Researcher: The target is a bacterial PhnB protein, a putative DNA-binding 3-demethylubiquinone-9 3-methyltransferase domain protein.

Target sequence: MQLNPYLNFNGNCDAAFKFYEKVLGGKIAFKITYGETPDSGGEQCPPASKDHLAHVRLEAPGLVLMGSDCPPGFFEKAQGITLSLTVDKLAEAERLYNALKENGEVKMALAKTFWAVGFAMVTDQFGTPWMINCEKEA

Starting minibinder sequence: SRERRELVERHKAALLRMSDDEPAYPGPMAFGAAAFAHIEAAAEKYRLSQSEERELYSYFIRLLFRFMRRYRERQRQ

Modelled complex:
């Protein structure tokens, strides 16, 4: 059994996944825009959507993220879900925190807690909410 | 190969049948989610090449815009 988050965006999916590729150390394994459709059957991509992503898949060590830009008028901001990154080195927790907080919103700054040598909660610049959790250093 | 082409064409036919079953989907996002799940499952099961996966997603995108047009026409009533 495997769980892969699928993230929805409102036109900035490509920028978000380029950022995640850099931060998480993975590779964008597949990407397609709405404008890459074969011109047959008479259906047309709205001009404003042509460079938006219909689908993207990021493959990184221990995780797969996928996402898209929603079609016009169908974007809804995600609520009540947080992506948790578990790491076993405090230095990696610090690196992730500093990268993800850039131009974002820090809900809990990276700090020691009762259960963790480093814990943080941030919403990144694209609106994705994260937790970073280093329970003990391996 | 002929077998890989037939595989891709079978999955295109499945996507088309899904898109034509409009009552099964309350809106374009529901159809999109179902089509995405179908393509990702096929890509994993058959180890689709990037070219094969791109062909399925390209066909899905065309079906999505057709679904959206029909959906908007129904909403005008």
């Amino acid at each position: 059994m495997q769980l892969n988050p699928y993230l929805n965006f409102n036109g900035n999916c490509d920028a978000a996944f380029k950022f995640y590729e850099k931060v998480l150390g993975g590779k964008i394994a597949f990407k397609i825009t709405y404008g890459e459709t074969p011109d047959s059957g008479g259906e047309q991509c709205p001009p404003a959507s042509k460079d938006h992503l219909a689908h993207v898949r990021l493959e990184a060590p221990g995780l797969v993220l996928m996402g898209s830009d929603c079609p016009p008028g169908f974007f809804e901001k995600a609520q009540g879900i947080t992506l948790s990154l578990t790491v076993d080195k405090l230095a990696e927790a610090e690196r992730l925190y500093n990268a993800l907080k850039e131009n974002g919103e820090v809900k809990m700054a990276l700090a020691k807690t009762f259960w963790a040598v480093g814990f943080a909660m941030v919403t990144d610049q694209f609106g994705t909410p994260w937790m970073i959790n280093c329970e003990k250093e391996a | 190969s002929r077998e890989r082409r037939e595989l891709v064409e079978r999955h295109k036919a499945a996507l088309l049948r899904m898109s034509d079953d409009e009552p099964a989907y309350p809106g374009p996002m529901a159809f999109g989610a179902a089509a995405f799940a179908h393509i990702e499952a096929a890509a994993e099961k058959y180890r689709l090449s990037q070219s094969e996966e791109r062909e399925l997603y390209s066909y899905f995108i065309r079906l999505l815009f057709r679904f959206m047009r029909r959906y908007r026409e129904r909403q005008r009533q």

Modeller: All structures and binding changes here are computed by a model that judges predicted interfaces, and none is measured.

Researcher: The first round changes the binder's arginine 62 to leucine and methionine 68 to isoleucine, both in helix 3. Arg62 hydrogen-bonds to the target's Ser40, and Met68 rests against its Pro71 and Phe74. What happens?

Modeller: Predicted affinity rises, and this becomes the working design. Leu62 lies against the target's Glu43, while Ile68 keeps methionine's partners. Branched nonpolar side chains may suit these target loops, but neither substitution can take the credit alone.

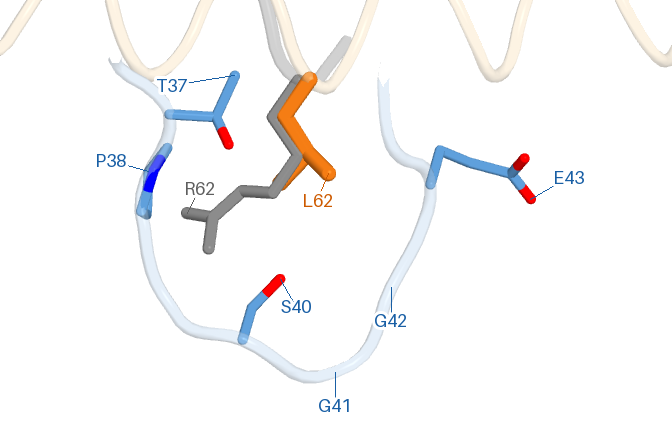
Binder arginine 62 to leucine, with the old side chain gray, the new one orange and target residues, including Ser40 and Glu43, blue. Only one of the repeated predictions is pictured each time, with dashes for its possible hydrogen bonds; some don't hold up in repeat predictions, and the text doesn't count them.

Researcher: What about serine 58 to histidine with isoleucine 68 to tryptophan? In helix 3, Ser58 hydrogen-bonds to the backbone of the target's Glu36, and Ile68 touches its Pro71 and Phe74.

Modeller: The modelled interface deteriorates sharply, so both are dropped. His58 meets the target's Ile32, Glu36, Thr37 and Pro38. Trp68 adds contact with target Pro72, whose backbone loses a hydrogen bond from binder Arg72. One or both large rings probably crowd the loops.

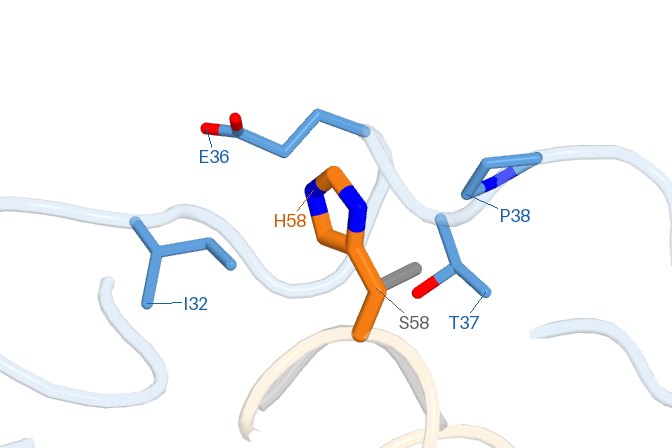
Binder serine 58 to histidine, beside target Ile32, Glu36, Thr37 and Pro38.

Researcher: Next come serine 58 to threonine and arginine 66 to asparagine. Ser58 has that bond to target Glu36, and Arg66, further along the helix, leans on target Glu43.

Modeller: The prediction is about level, and the working design stays. Thr58 trades the bond for contact with target Pro38, and Asn66 hydrogen-bonds to the Glu43 backbone. Neither original interaction seems essential.

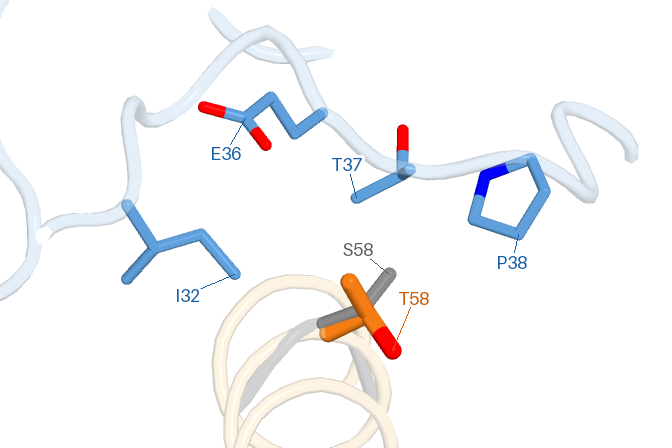
Binder serine 58 to threonine, near target Ile32, Glu36, Thr37 and Pro38.

Researcher: In helix 2, how does glycine 32 to arginine fare? The glycine has no lasting contact with the target.

Modeller: It comes out ahead in the prediction and is carried forward. Arg32 hydrogen-bonds to the target's Asn8 and Ser68. Binder Met29 also gains target Pro71, while binder Phe36 loses target Met66. The long side chain probably helps by reaching polar strand residues that glycine cannot.

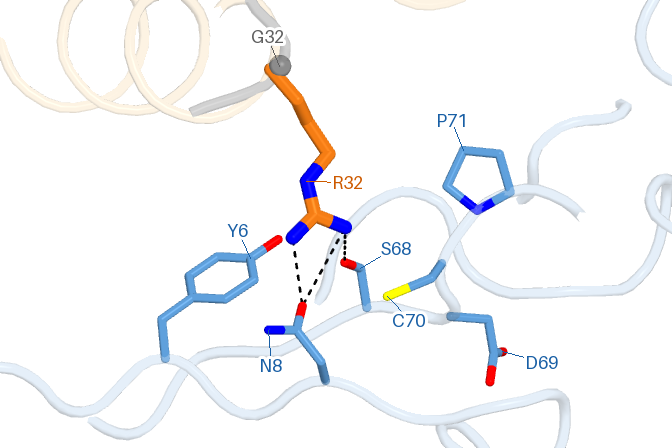
Binder glycine 32 to arginine, with target residues including Tyr6, Asn8 and Ser68.

Researcher: One turn along is phenylalanine 36 to isoleucine. The ring currently sits against the target's Tyr6 and His55.

Modeller: That variant is superior by the score and becomes the working design. Ile36 keeps only Tyr6, so the contacts alone don't explain the gain. A smaller nonpolar side chain may fit more comfortably against these strands.

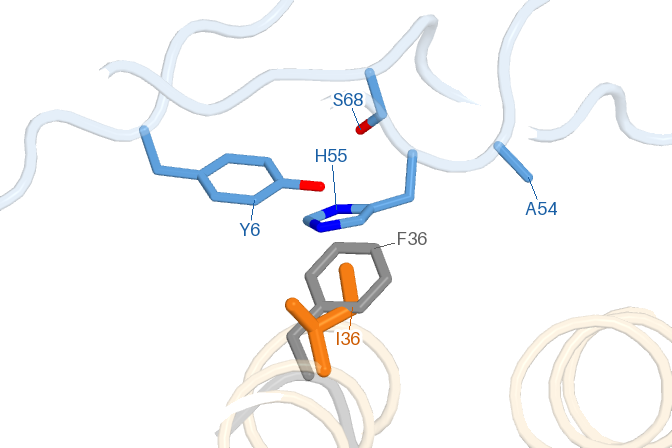
Binder phenylalanine 36 to isoleucine, facing target Tyr6, Ala54, His55 and Ser68.

Researcher: And tyrosine 57 to phenylalanine, in helix 3? Tyr57 nestles among the target's Phe30, Ile32 and His55, and hydrogen-bonds to that histidine.

Modeller: Predicted affinity hardly moves, so tyrosine stays. Phe57 keeps the packing without the hydrogen bond, which suggests the ring matters more than the hydroxyl. Elsewhere, binder Ser58 bonds to the backbone of target Glu36, and binder Leu62 leaves target Gly42.

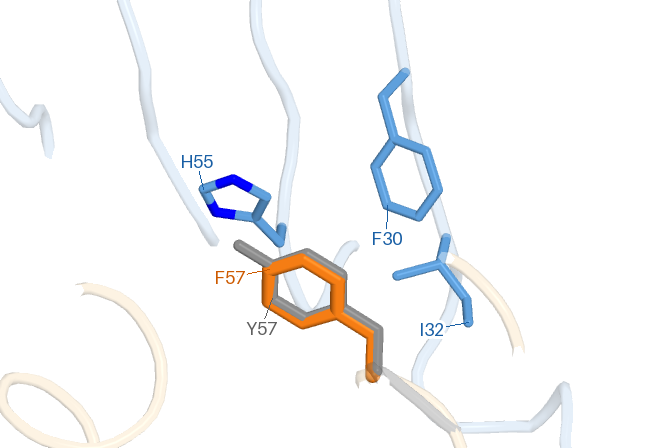
Binder tyrosine 57 to phenylalanine, among target Phe30, Ile32 and His55.

Researcher: This round pairs glutamate 53 to leucine with arginine 69 to glutamate, both in helix 3. Glu53 touches the target's Phe30 and forms a salt bridge with its Arg57. Arg69 contacts and pairs with target Glu43.

Modeller: The result is roughly a tie by the score, and neither is kept. Leu53 holds on to Phe30, Glu69 has no stable partner, and binder Leu62 slips off target Thr37 and Gly42. Both salt bridges vanish, so they may contribute little, though opposing effects could cancel.

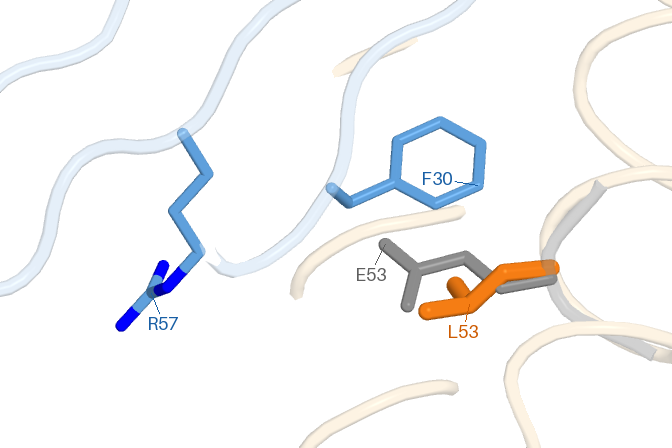
Binder glutamate 53 to leucine, beside target Phe30 and Arg57.

Researcher: What does arginine 72 to glutamate do? Late in helix 3, Arg72 hydrogen-bonds to the backbone of the target's Pro72.

Modeller: The modelled interface is about as good, and the working design is unchanged. Glu72 loses the bond and only grazes target Phe74. That bond probably counts for little at the edge of the site.

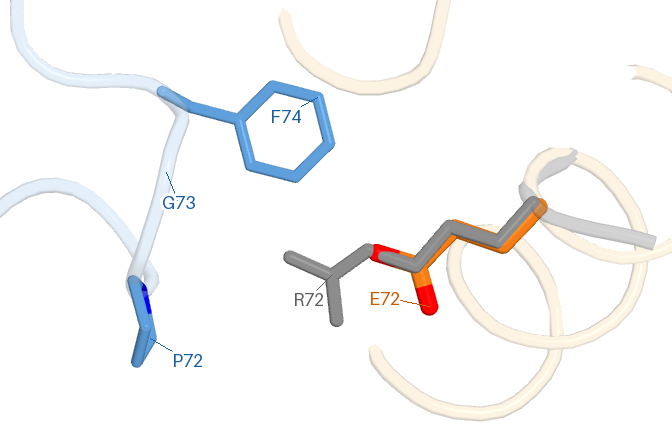
Binder arginine 72 to glutamate, near target Pro72, Gly73 and Phe74.

Researcher: Then arginine 66 to methionine, replacing a side chain that lies against target Glu43?

Modeller: Predicted affinity holds about steady, and Arg66 remains. Met66 finds no consistent contact, and binder Arg69 also loses Glu43. Binder Phe65 gains target Gln44, and binder Ser58 bonds to target Glu36. Either these compensate or the lost contacts matter little.

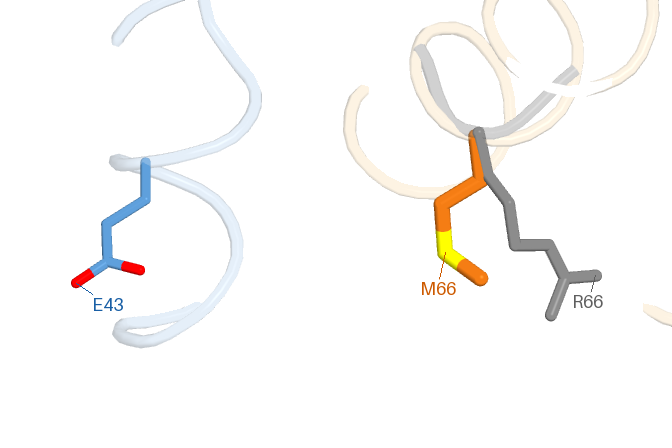
Binder arginine 66 to methionine, with target Glu43.

Researcher: How about arginine 54 to valine? From helix 3, Arg54 touches the target's Phe30, hydrogen-bonds to its Lys31 backbone and makes a salt bridge with its Glu36.

Modeller: It comes out about even in the prediction and isn't adopted. Val54 retains only Phe30. The polar links may add little net benefit because water competes for the same groups.

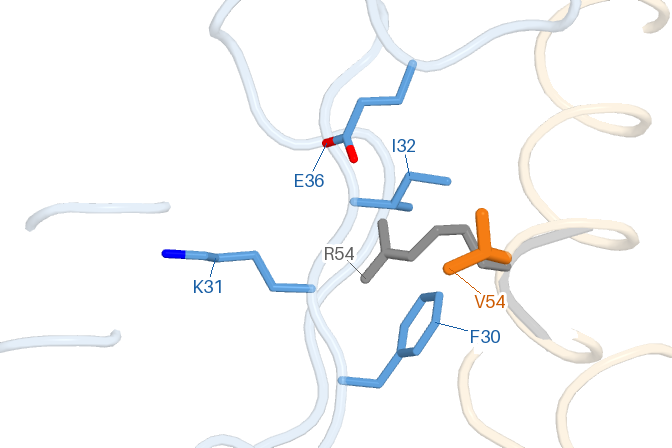
Binder arginine 54 to valine, beside target Phe30, Lys31, Ile32 and Glu36.

Researcher: And arginine 54 to glutamine, starting from those same contacts with target Phe30, Lys31 and Glu36?

Modeller: The score scarcely distinguishes them, so arginine stays. Gln54 lies against the target's Phe30 and Ile32 and hydrogen-bonds to its Glu36. Every residue tried here touches Phe30, and the positive charge appears optional.

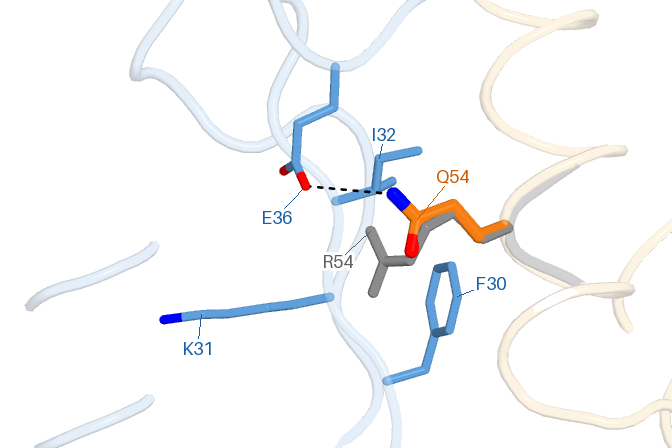
Binder arginine 54 to glutamine, beside target Phe30, Lys31, Ile32 and Glu36.

Researcher: What follows from arginine 66 to lysine? The arginine's partner is still target Glu43.

Modeller: There is no clear shift in predicted affinity, and lysine isn't kept. Lys66 preserves the Glu43 contact, while binder Leu62 loses target Thr37 and Gly42. With asparagine and methionine also tolerated, position 66 looks permissive.

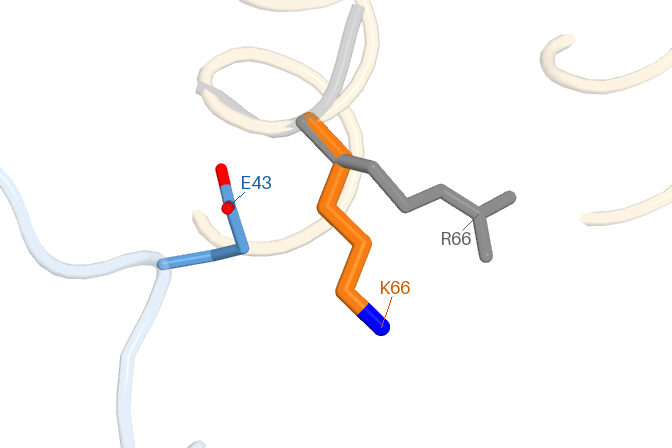
Binder arginine 66 to lysine, with target Glu43.

Researcher: Now take arginine 32 to proline with glutamate 53 to aspartate. Arg32 bonds to the target's Asn8 and Ser68, and Glu53 engages its Phe30 and Arg57.

Modeller: Predicted affinity falls steeply, and the pair is discarded. The binder can't be placed reliably, so there are no new contacts to describe. Proline cannot make arginine's hydrogen bonds and may distort helix 2, but the shorter aspartate could contribute too.

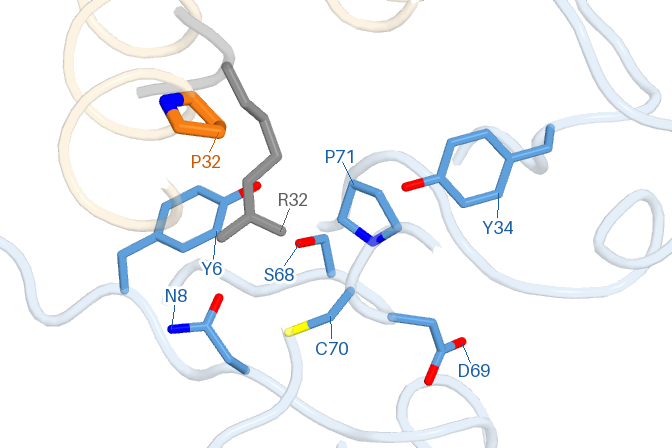
Binder arginine 32 to proline, with target residues including Asn8, Tyr34 and Ser68.

Researcher: What about glutamate 53 to phenylalanine, where Glu53 touches target Phe30 and pairs with target Arg57?

Modeller: It is inferior by the score, so glutamate stays. Phe53 keeps Phe30 without the salt bridge, and binder Glu40 stops packing against Arg57. The leucine variant has the same losses with no net penalty, so the ring's bulk may be the problem, although that round includes another substitution.

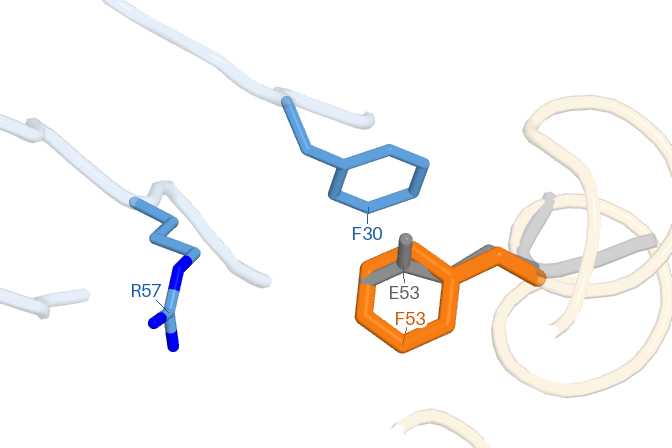
Binder glutamate 53 to phenylalanine, beside target Phe30 and Arg57.

Researcher: Next is phenylalanine 65 to tyrosine, in helix 3. Phe65 sits among the target's loop residues Tyr34, Glu43, Cys45, Pro46 and Pro71.

Modeller: The two are about equal in the prediction, and Phe65 is retained. Tyr65 exchanges Pro71 for target Gln44 and keeps the rest, while binder Ser58 bonds to target Glu36. The site seems to accept either ring.

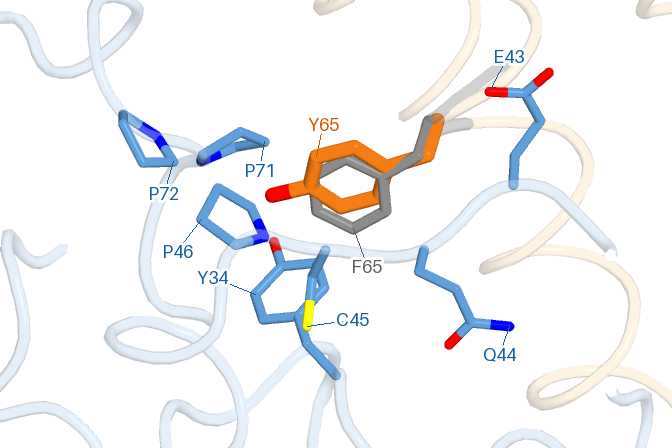
Binder phenylalanine 65 to tyrosine, among target residues including Tyr34, Gln44, Pro46 and Pro71.

Researcher: How do isoleucine 36 to lysine and glutamate 53 to glutamine fare together? Ile36 rests on the target's Tyr6, and Glu53 contacts its Phe30 and Arg57.

Modeller: They come out behind in the prediction and are dropped. Lys36 touches target Tyr6 and His55, and hydrogen-bonds to the target's Tyr6, Ser68 and Ala54 backbone. Gln53 keeps Phe30 and replaces the salt bridge with a hydrogen bond. Burying lysine's charge may cost more than its bonds repay, but its effect isn't isolated.

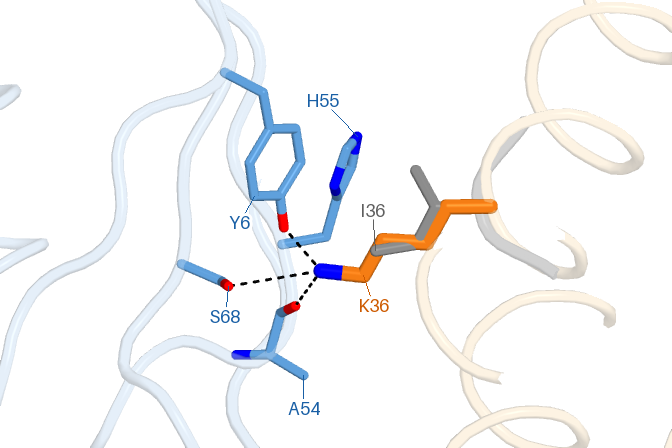
Binder isoleucine 36 to lysine, facing target Tyr6, Ala54, His55 and Ser68.

Researcher: Consider glutamate 40 to phenylalanine with isoleucine 61 to lysine. Glu40, in helix 2, hydrogen-bonds to the target's His55, pairs with its Arg57 and touches its Met66. Ile61, in helix 3, tucks against target Ile32, Tyr34, Thr37 and Ala54.

Modeller: The modelled interface deteriorates, so neither is adopted. Phe40 touches target Asn4, Arg57 and Met66 but makes no polar bonds. Lys61 keeps Tyr34 and Ala54 and bonds to the target backbone at Thr33, Tyr34 and Glu36. The cause could be the lost charge pairing, a new charge in a largely nonpolar patch, or both.

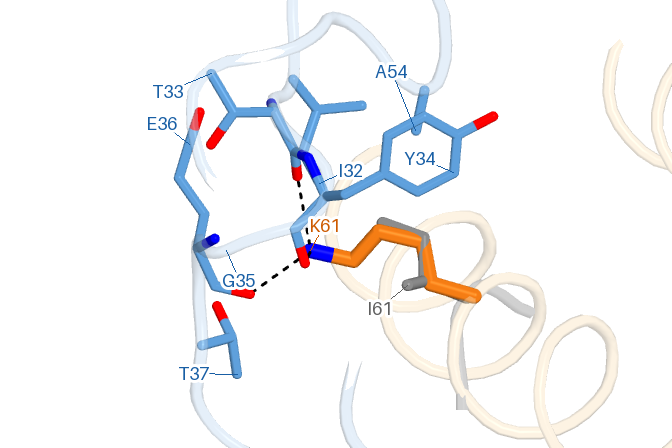
Binder isoleucine 61 to lysine, with target residues including Ile32, Tyr34, Thr37 and Ala54.

Researcher: And tyrosine 57 to phenylalanine combined with arginine 72 to leucine? Tyr57 contacts target Phe30, Ile32 and His55, bonding to the histidine, and Arg72 bonds to the backbone of target Pro72.

Modeller: Predicted affinity is essentially unchanged, as is the working design. Phe57 preserves the ring contacts, and Leu72 just brushes target Phe74. Both hydrogen bonds again appear dispensable.

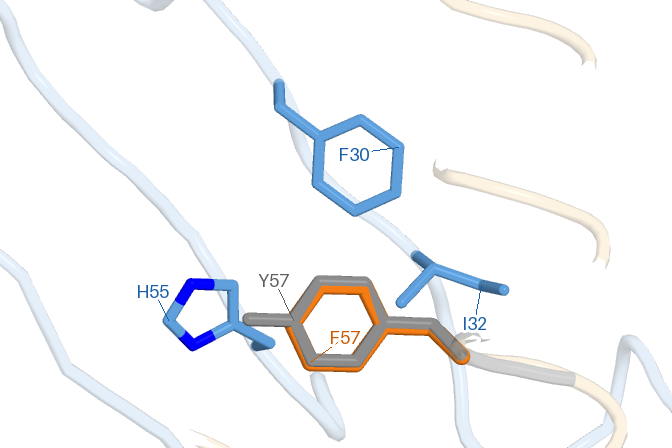
Binder tyrosine 57 to phenylalanine, against target Phe30, Ile32 and His55.

Researcher: Which design is best overall?

Modeller: The one carrying glycine 32 to arginine, phenylalanine 36 to isoleucine, arginine 62 to leucine and methionine 68 to isoleucine. It comes out far ahead of the start in the prediction, with a confidently modelled interface.

Final sequence: SRERRELVERHKAALLRMSDDEPAYPGPMAFRAAAIAHIEAAAEKYRLSQSEERELYSYFILLLFRFIRRYRERQRQ

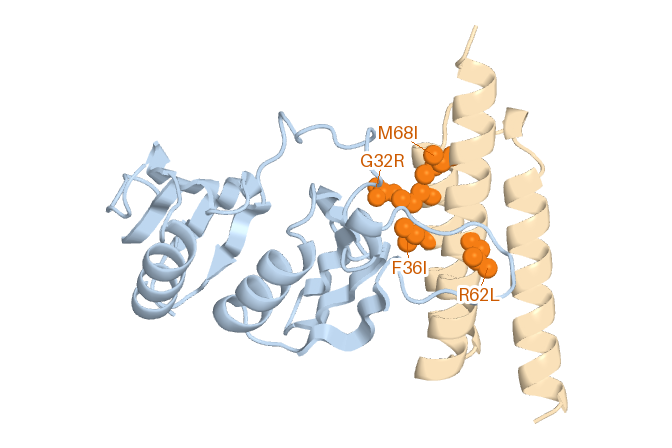
The whole final complex, with the target pale blue, the binder pale orange and side chains that differ from the start as orange spheres.

Researcher: So what does this target want from a binder?

Modeller: On helix 2, the predictions favor a long hydrogen-bond donor at 32 reaching target Asn8 and Ser68, and a compact nonpolar residue at 36 against target Tyr6. Glutamate at 40, facing target His55 and Arg57, is probably worth keeping.

On helix 3, they favor retaining aromatic rings at 57, against target Phe30, Ile32 and His55, and at 65, against target Tyr34 and Pro46, with nonpolar Ile61 between them. Leu62 and Ile68 are favored as a pair. In the final model, the leucine meets target Thr37, Pro38 and Gly42, and the isoleucine meets target Pro71 and Phe74. Binder positions 54, 66, 69 and 72 look tolerant.

The predictions disfavor phenylalanine at 53. From paired substitutions only, they also caution against proline at 32, lysine at 36 or 61, aspartate or glutamine at 53, and bulky rings at 40, 58 or 68. Fit appears to matter more than simply adding contacts.